# Antibody substitutions against a Nocardioides anti-anti-sigma factor

The target is an anti-anti-sigma factor from Nocardioides: MDEKPYAAAYDADQQVLFVAGSVDELAGPVFREDLAKHTGQHTASLVVDLSDVEFFPSLAVGVLAVAMRQCREAGAEIEVRAREGGIVARVLTICALPYTELPAT

The starting antibody Fv, with its heavy (HC) and light (LC) chains each numbered sequentially, is: VH: QVQLVQSGAEVKKPGASVKVSCKASGYTFTDYDINWMRQAPGQGLEWMGWIDAEDGETTYADKFQGRVTFTLDTSISTAYMELSRLRSDDTAVYYCARMGEFFEKRPLSKWGQGTLVTVSS VL: DVVMTQSPLSLPVTLGQPASISCRSSQSLVSSRRHLLLHWYLQKPGQSPQLLIYLVSLRYWGVPDRFSGSGSGTDFTLKISRVEAEDVGVYYCMQALQTPYTFGQGTKLEIK

Co-folded model of the target and the binder:
């Protein structure tokens, strides 16, 4: 396995969840729980920064999309950030999910 | 809200030691590193080292190696910096600051208010 | 040790005018994750330093958009598009690539 394992780190001051590594099948449930935790069970807004994510399959897109919808239904918002030209940005574009593009550096 | 509250100002004689406390609140203490900096009057910032709040591992700048010790009391979310064999040029404001790794990004996102240590005969 | 060199060290500016601060490192600040580990701090008079910009260009929470950062490799710049009275203080760049982490000498911004 040449990919780093899933990891997340929350900065409460910015309300940013930094995600890194691979959001694979084993990480999917953990990713879902992290989104739920840091949105206060989908009632508060959150920024999700995926700039250090190396693998983001359709399962991870599904987890994210559900959380985004649940927040929106409660009057909150998840803002997604991804690196310009990175694999996550391409996947989000293909799946028609909105995201904020971060400069490639 | 994240806060780092430091102990009060100290006046010391050359040769003594000083121990500065840094009490954290508003976040999970063991998720971050505590860094220590100092600033002599009218001068810039100087990094002294850090302590990992999870396992207590320390890194000291070479300049302070052998004179500085960082410790923790995780039960009260507090970090300590002890500097020994004080000299007049150790007179400075000492700061603690929280460092988020955030996957090697390492910003010093929150700083304590500073502790003035004056070393005079 | 990585040496950080700021210029100018003293920067008097007229209110409403732009300001620019240079920071140069003695070696590349690119990490294994391809981040540039250069951060900017502001120390307002009588206060502790506060994080202003991290990773060269990302504004921290609550930082006005008149502040911007840029750079690559070893040369970095902090810009203020229109200086306000609250911007007075000393600006420091810092490298976080390797220990000992090091700061520039500071740039004192004053209103003239």

Every structure and every effect on binding described here comes from computation rather than experiment.

## HC R98K and LC H35Q

What's the verdict on HC R98K with LC H35Q? Unfavourable, with far weaker predicted binding than the starting design, which remains the incumbent.

HC Arg98 forms a salt bridge with target Asp13, and LC His35 hydrogen-bonds to target Asp52 and Arg83. Lysine keeps the charge and glutamine can hydrogen-bond, yet the mutant cannot be placed reliably on the target. Either substitution could be responsible.

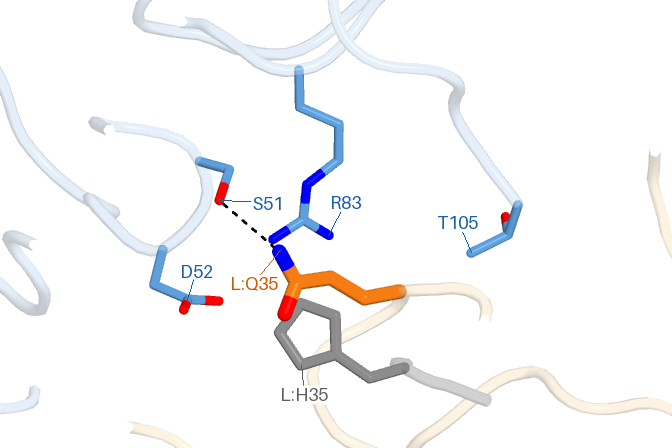
LC H35Q, with the old side chain in gray, the new one in orange, and target Ser51, Asp52, Arg83 and Thr105 in blue. Throughout, dashed lines are the polar contacts of just the one model drawn; only those that persist from model to model count as bonds in the text.

## HC F102H and HC K110R

Is binding better after HC F102H and K110R, or not? It is predicted to be much worse.

HC Phe102 rests against target Asp11 and Phe18, and HC Lys110 against target Asp13. The mutant's contacts are uncertain. Polar histidine may suit target Phe18 poorly, but its effect cannot be separated from the arginine's.

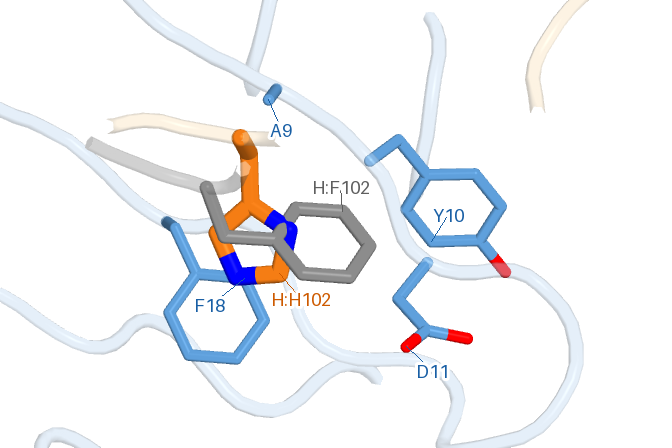
HC F102H beside target Ala9, Tyr10, Asp11 and Phe18.

## HC F103W

What happens to binding if we go with HC F103W? In the prediction, it gets far weaker.

HC Phe103 covers a hydrophobic patch on the target's strands, formed by Ala7, Ala8, Ala9, Phe18, Val19 and Ala20. Tryptophan is also aromatic but yields no dependable complex, suggesting that its larger ring system does not fit.

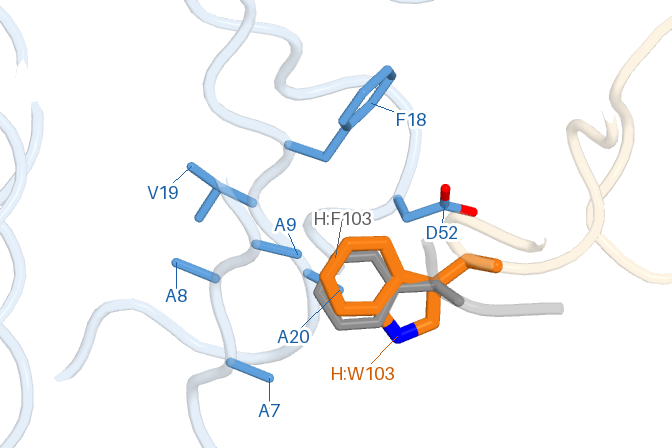
HC F103W with target Ala7 to Ala9 and Phe18 to Ala20.

## HC F103V and LC R33Y

Do HC F103V and LC R33Y render the antibody less effective at binding? Yes, far less effective, as modelled.

Valine offers the hydrophobic patch much less surface than HC Phe103 does. LC Arg33 makes a salt bridge to target Asp52 and a backbone hydrogen bond with target Arg83, and tyrosine lacks the charge for that bridge. Both losses could matter, though the mutant's placement is unresolved.

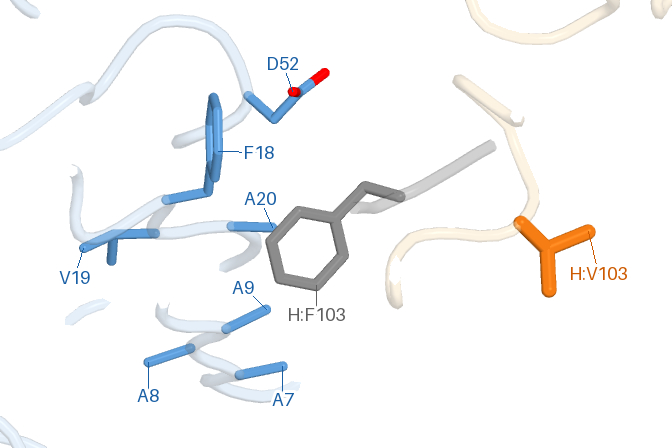
HC F103V, overlaid on the incumbent's pose, near target Ala7 to Ala9 and Phe18 to Ala20.

## HC F103L

Would HC F103L compromise the antibody's hold on the target? Yes, it is expected to do so severely.

Leucine keeps the hydrophobic character but gives no trustworthy bound structure. Since tryptophan also fails alone, the patch around target Phe18 appears to need both the size and the flat shape of phenylalanine.

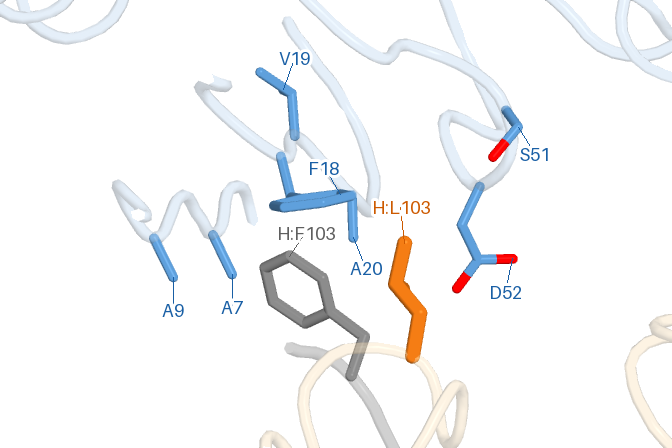
HC F103L among target Ala7, Ala9, Phe18, Val19 and Ala20.

## LC R34D and LC H35L

Does the mutant with LC R34D and H35L retain, exceed or fall short of the incumbent's binding? Its computed binding falls far short.

Aspartate removes a positive charge lying close to target Arg83, while leucine cannot make the side-chain hydrogen bonds of LC His35. No clear binding mode emerges, and this pair alone cannot show which substitution does the damage.

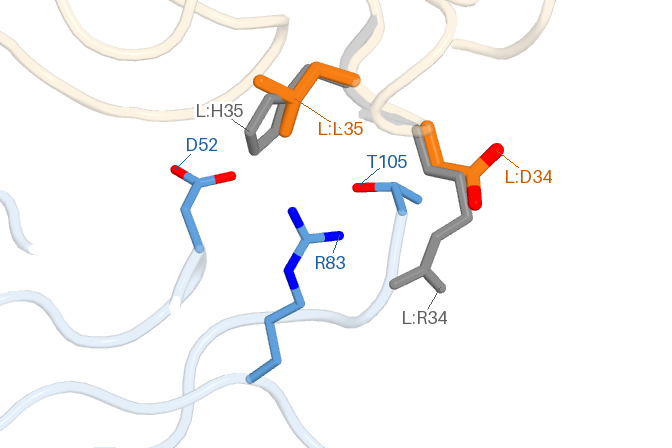
LC R34D and H35L, superimposed on the incumbent's pose, with target Asp52, Arg83 and Thr105.

## HC Y32I and LC R59L

What's the verdict on HC Y32I with LC R59L? Unfavourable: predicted binding drops sharply.

HC Tyr32 only grazes target Tyr10 and Asp11, and LC Arg59 just reaches target Gln14. Such slight contacts do not explain the loss, and the mutant's structure is too uncertain to help.

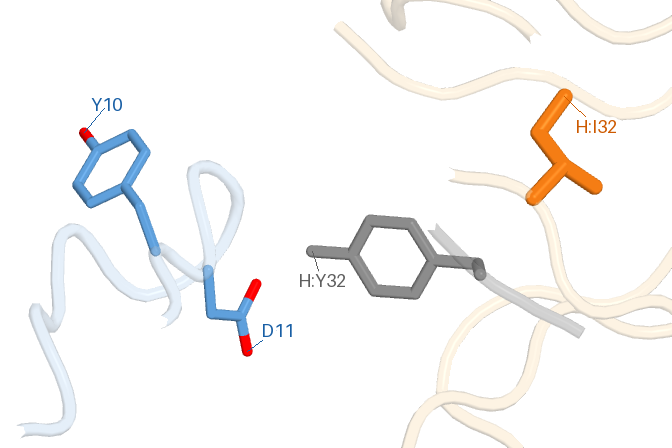
HC Y32I, laid onto the incumbent's pose, beside target Tyr10 and Asp11.

## LC R34D

Is binding better after LC R34D alone, or not? No, it is modelled as far worse.

LC Arg34 sits near target Arg83, so reversing its charge might seem to turn repulsion into attraction. Instead, the mutant finds no convincing position on the target. Simple charge pairing looks like a poor guide here.

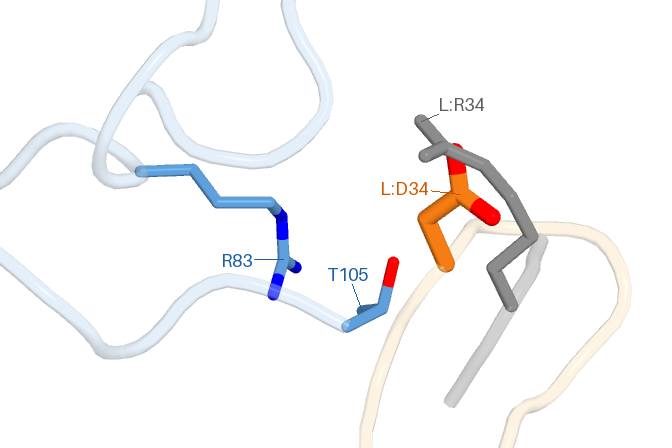
LC R34D next to target Arg83 and Thr105.

## HC R98S and LC R33I

What happens to binding with HC R98S and LC R33I? It is predicted to weaken greatly.

HC Arg98 pairs with target Asp13 and LC Arg33 with target Asp52, both in target loops. Neither serine nor isoleucine can form a salt bridge. That plausibly explains the poorly defined complex, although each substitution's share is unknown.

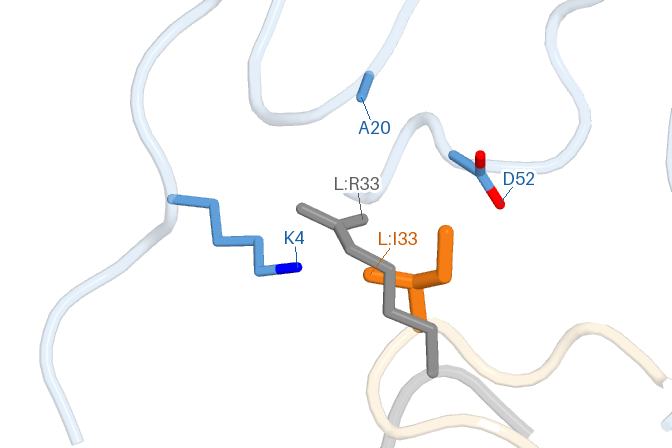
LC R33I with target Lys4, Ala20 and Asp52.

## LC H35N and LC L36T

Do LC H35N and L36T make the antibody less effective at binding? No, it is predicted to be more effective, and this mutant becomes the incumbent.

LC Asn35 keeps histidine's hydrogen bond to target Arg83 but gives up the one to Asp52. LC Leu36 has no steady contact, whereas threonine hydrogen-bonds to the backbone of target Thr105. Small polar side chains may suit this part of CDR-L1, though neither substitution is tested alone.

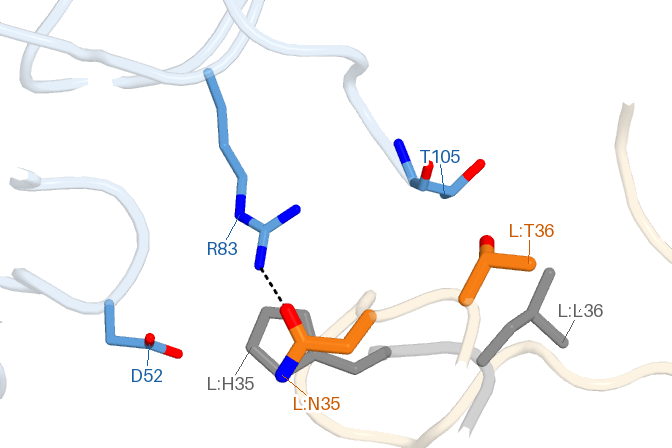
LC H35N and L36T facing target Asp52, Arg83 and Thr105.

## LC R34S

Would LC R34S loosen the hold on the target? Yes, the modelled hold is far weaker.

In the new incumbent, LC Arg34 lies against target Arg83 and makes a backbone hydrogen bond with it, despite their like charges. Serine leaves the binding mode in doubt. As aspartate also fails, packing by the long arginine side chain may outweigh the repulsion.

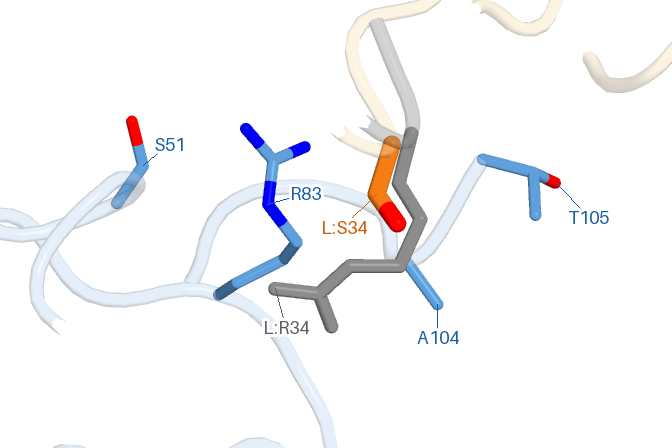
LC R34S near target Ser51, Arg83, Ala104 and Thr105.

## HC R98N and LC R33D

Does the mutant with HC R98N and LC R33D match, exceed or fall short of the incumbent? Its predicted binding falls well short.

Asparagine removes the charge that pairs with target Asp13, and aspartate puts a negative charge where LC Arg33 pairs with target Asp52. The mutant has no reliable placement. Lost salt bridges are again a likely cause, without either being isolated.

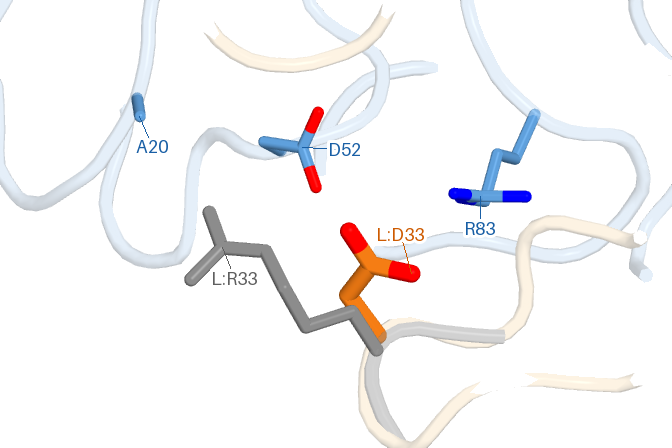
LC R33D, overlaid on the incumbent's pose, with target Ala20, Asp52 and Arg83.

## LC L58V and LC Y60A

What's the verdict on LC L58V with Y60A? Favourable: predicted binding improves, and both substitutions join the incumbent.

In CDR-L2, Val58 brushes target Leu102, as leucine does, and also Arg81. LC Ala60 keeps little of tyrosine's packing against target Gln14, and LC Tyr54 loses its hydrogen bond to that residue. Meanwhile, HC Ser109 gains a hydrogen bond to target Asp13, and both it and HC Lys110 now pack there. The smaller side chains may together let CDR-H3 settle against this loop.

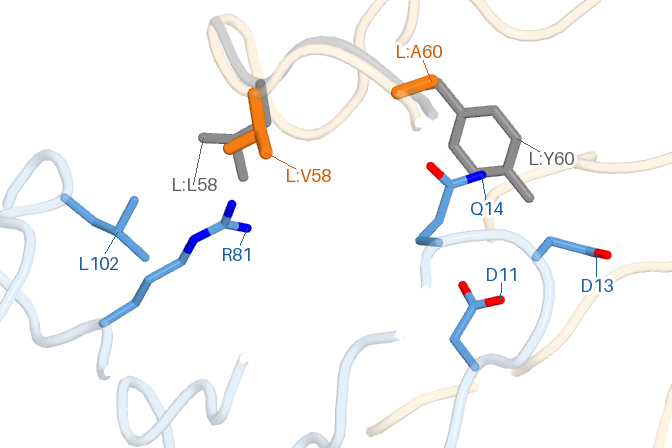
LC L58V and Y60A with target Asp11, Asp13, Gln14, Arg81 and Leu102.

## HC S109T

Is binding better after HC S109T, or not? No, computed binding is much worse.

Serine hydrogen-bonds to target Asp13 and sits snugly against it, whereas threonine merely skims Asp11, Asp13 and Gln14. Packing is also lost between HC Lys110 and target Asp13, and between LC Tyr54 and target Gln14. New contacts, including a salt bridge from HC Arg98 to target Asp11, do not compensate. The extra methyl group may crowd the site and shift the interface.

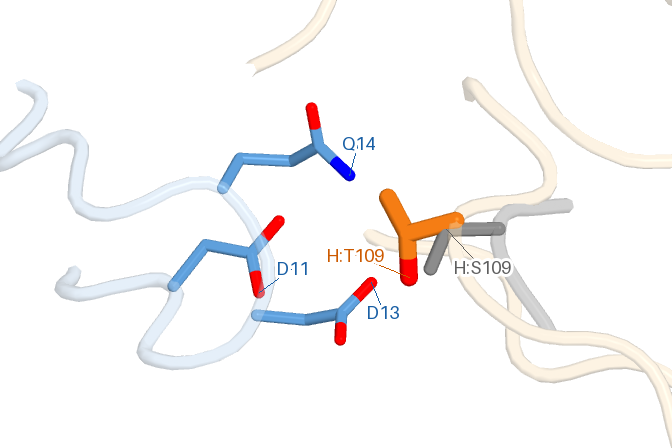
HC S109T beside target Asp11, Asp13 and Gln14.

## HC F102D and HC K105Y

What happens if we go with HC F102D and K105Y? Predicted binding gets far weaker.

HC Phe102 lies on target Ala9, Asp11 and Phe18, while HC Lys105 touches target Phe18 and forms a salt bridge with Asp52. Aspartate would bring negative charge near target Asp11, and tyrosine cannot keep the bridge. Either could account for the lack of a well-defined complex.

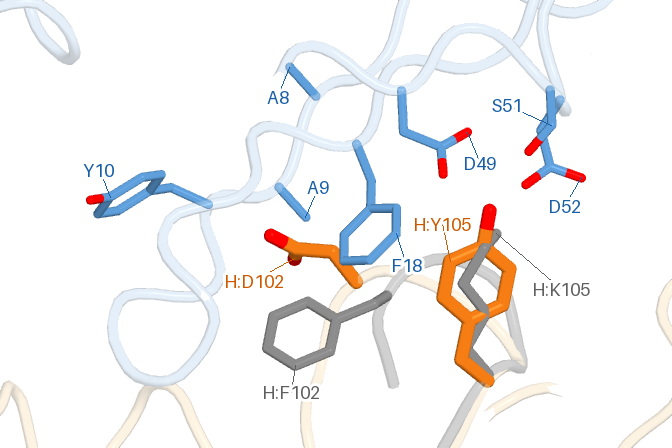
HC F102D and K105Y, placed on the incumbent's pose, near target Ala9, Tyr10, Phe18 and Asp52.

## HC F103W and LC R34K

Do HC F103W and LC R34K render the antibody less effective? Yes, it is expected to bind far less well.

The substitutions alter the ring on the hydrophobic patch and the arginine against target Arg83, and the resulting contacts are unclear. HC F103W is already damaging alone in the starting design, so this says little about lysine at LC position 34.

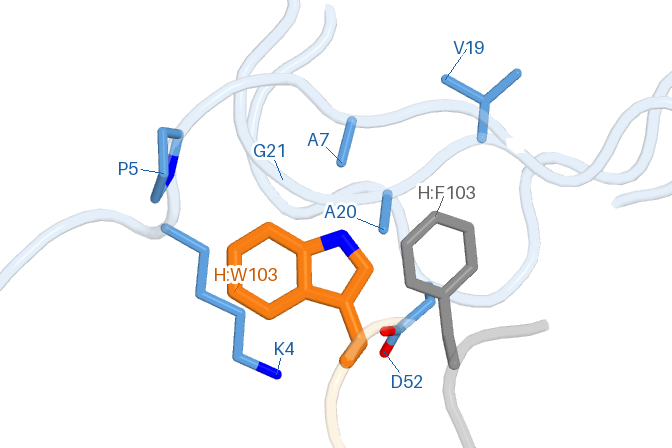
HC F103W among target Lys4, Pro5, Ala7, Val19 and Ala20.

## HC R106G and LC T36I

Would HC R106G with LC T36I compromise the hold on the target? Yes, badly, according to the prediction.

Isoleucine lacks the hydroxyl with which LC Thr36 can bond to the backbone of target Thr105. HC Arg106 has no lasting target contact, but glycine could make CDR-H3 more flexible. Without a dependable structure, both explanations remain open.

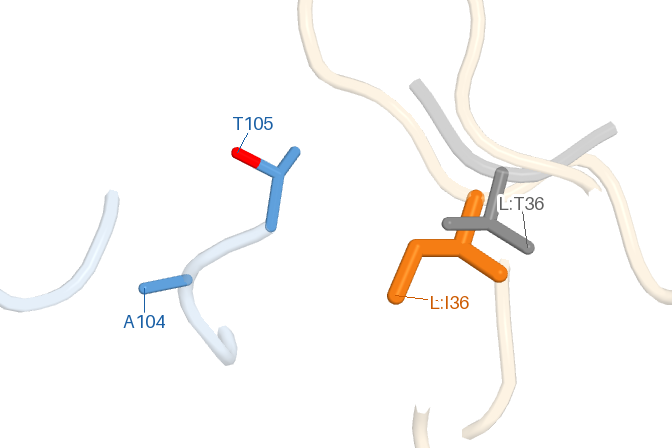
LC T36I next to target Ala104 and Thr105.

## HC P107L

Does the HC P107L mutant retain, exceed or fall short of the incumbent's binding? It is predicted to exceed it, and the substitution is kept.

Proline lightly touches target Asp11, and leucine lightly touches both Asp11 and Gln14. These contacts do not explain the gain, though replacing proline may let the CDR-H3 backbone adjust.

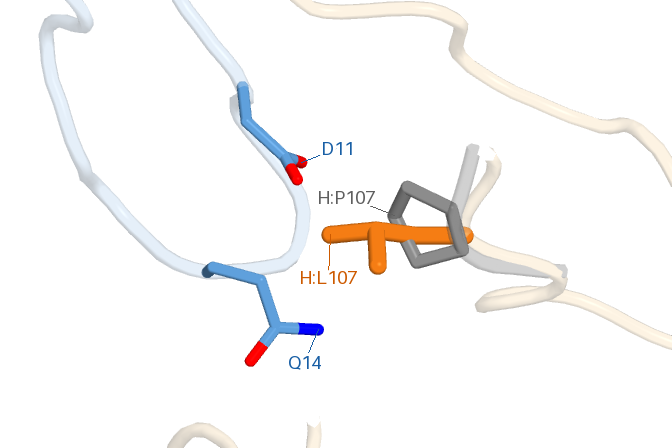
HC P107L beside target Asp11 and Gln14.

## HC P107L with LC H35N, L36T, L58V and Y60A

The best design overall carries these five substitutions, has a confidently modelled interface, and is predicted to bind far better than the start.

Its sequence is: VH: QVQLVQSGAEVKKPGASVKVSCKASGYTFTDYDINWMRQAPGQGLEWMGWIDAEDGETTYADKFQGRVTFTLDTSISTAYMELSRLRSDDTAVYYCARMGEFFEKRLLSKWGQGTLVTVSS VL: DVVMTQSPLSLPVTLGQPASISCRSSQSLVSSRRNTLLHWYLQKPGQSPQLLIYLVSVRAWGVPDRFSGSGSGTDFTLKISRVEAEDVGVYYCMQALQTPYTFGQGTKLEIK

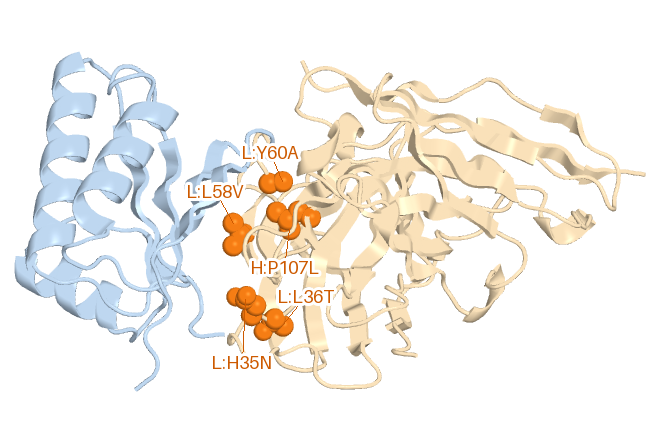
The whole final complex, with the target in pale blue, the antibody in pale orange, and side chains that differ from the start as orange spheres.

## What this target wants from a binder

The predictions favour phenylalanines at HC 102 and 103, covering the strands around target Phe18. The evidence is firmest at HC 103, where both tryptophan and leucine fail alone. They also favour positive side chains at HC 98 and 105, paired with target Asp13 and Asp52, and arginine at LC 33, although these preferences rest on double mutants.

Near target Arg83 and Thr105, the favoured arrangement is LC Arg34 followed by the small, polar Asn35 and Thr36. Around target Asp13 and Gln14, it is a compact HC Ser109, with HC Lys110, LC Tyr54 and LC Trp61 supplying packing. HC Leu107 and the LC Val58 and Ala60 pair are preferred despite making little contact.

The predictions argue against resizing HC Phe103, adding a branch at HC Ser109, removing the charges that face the target's aspartates, or shortening LC Arg34 merely because it lies beside another arginine.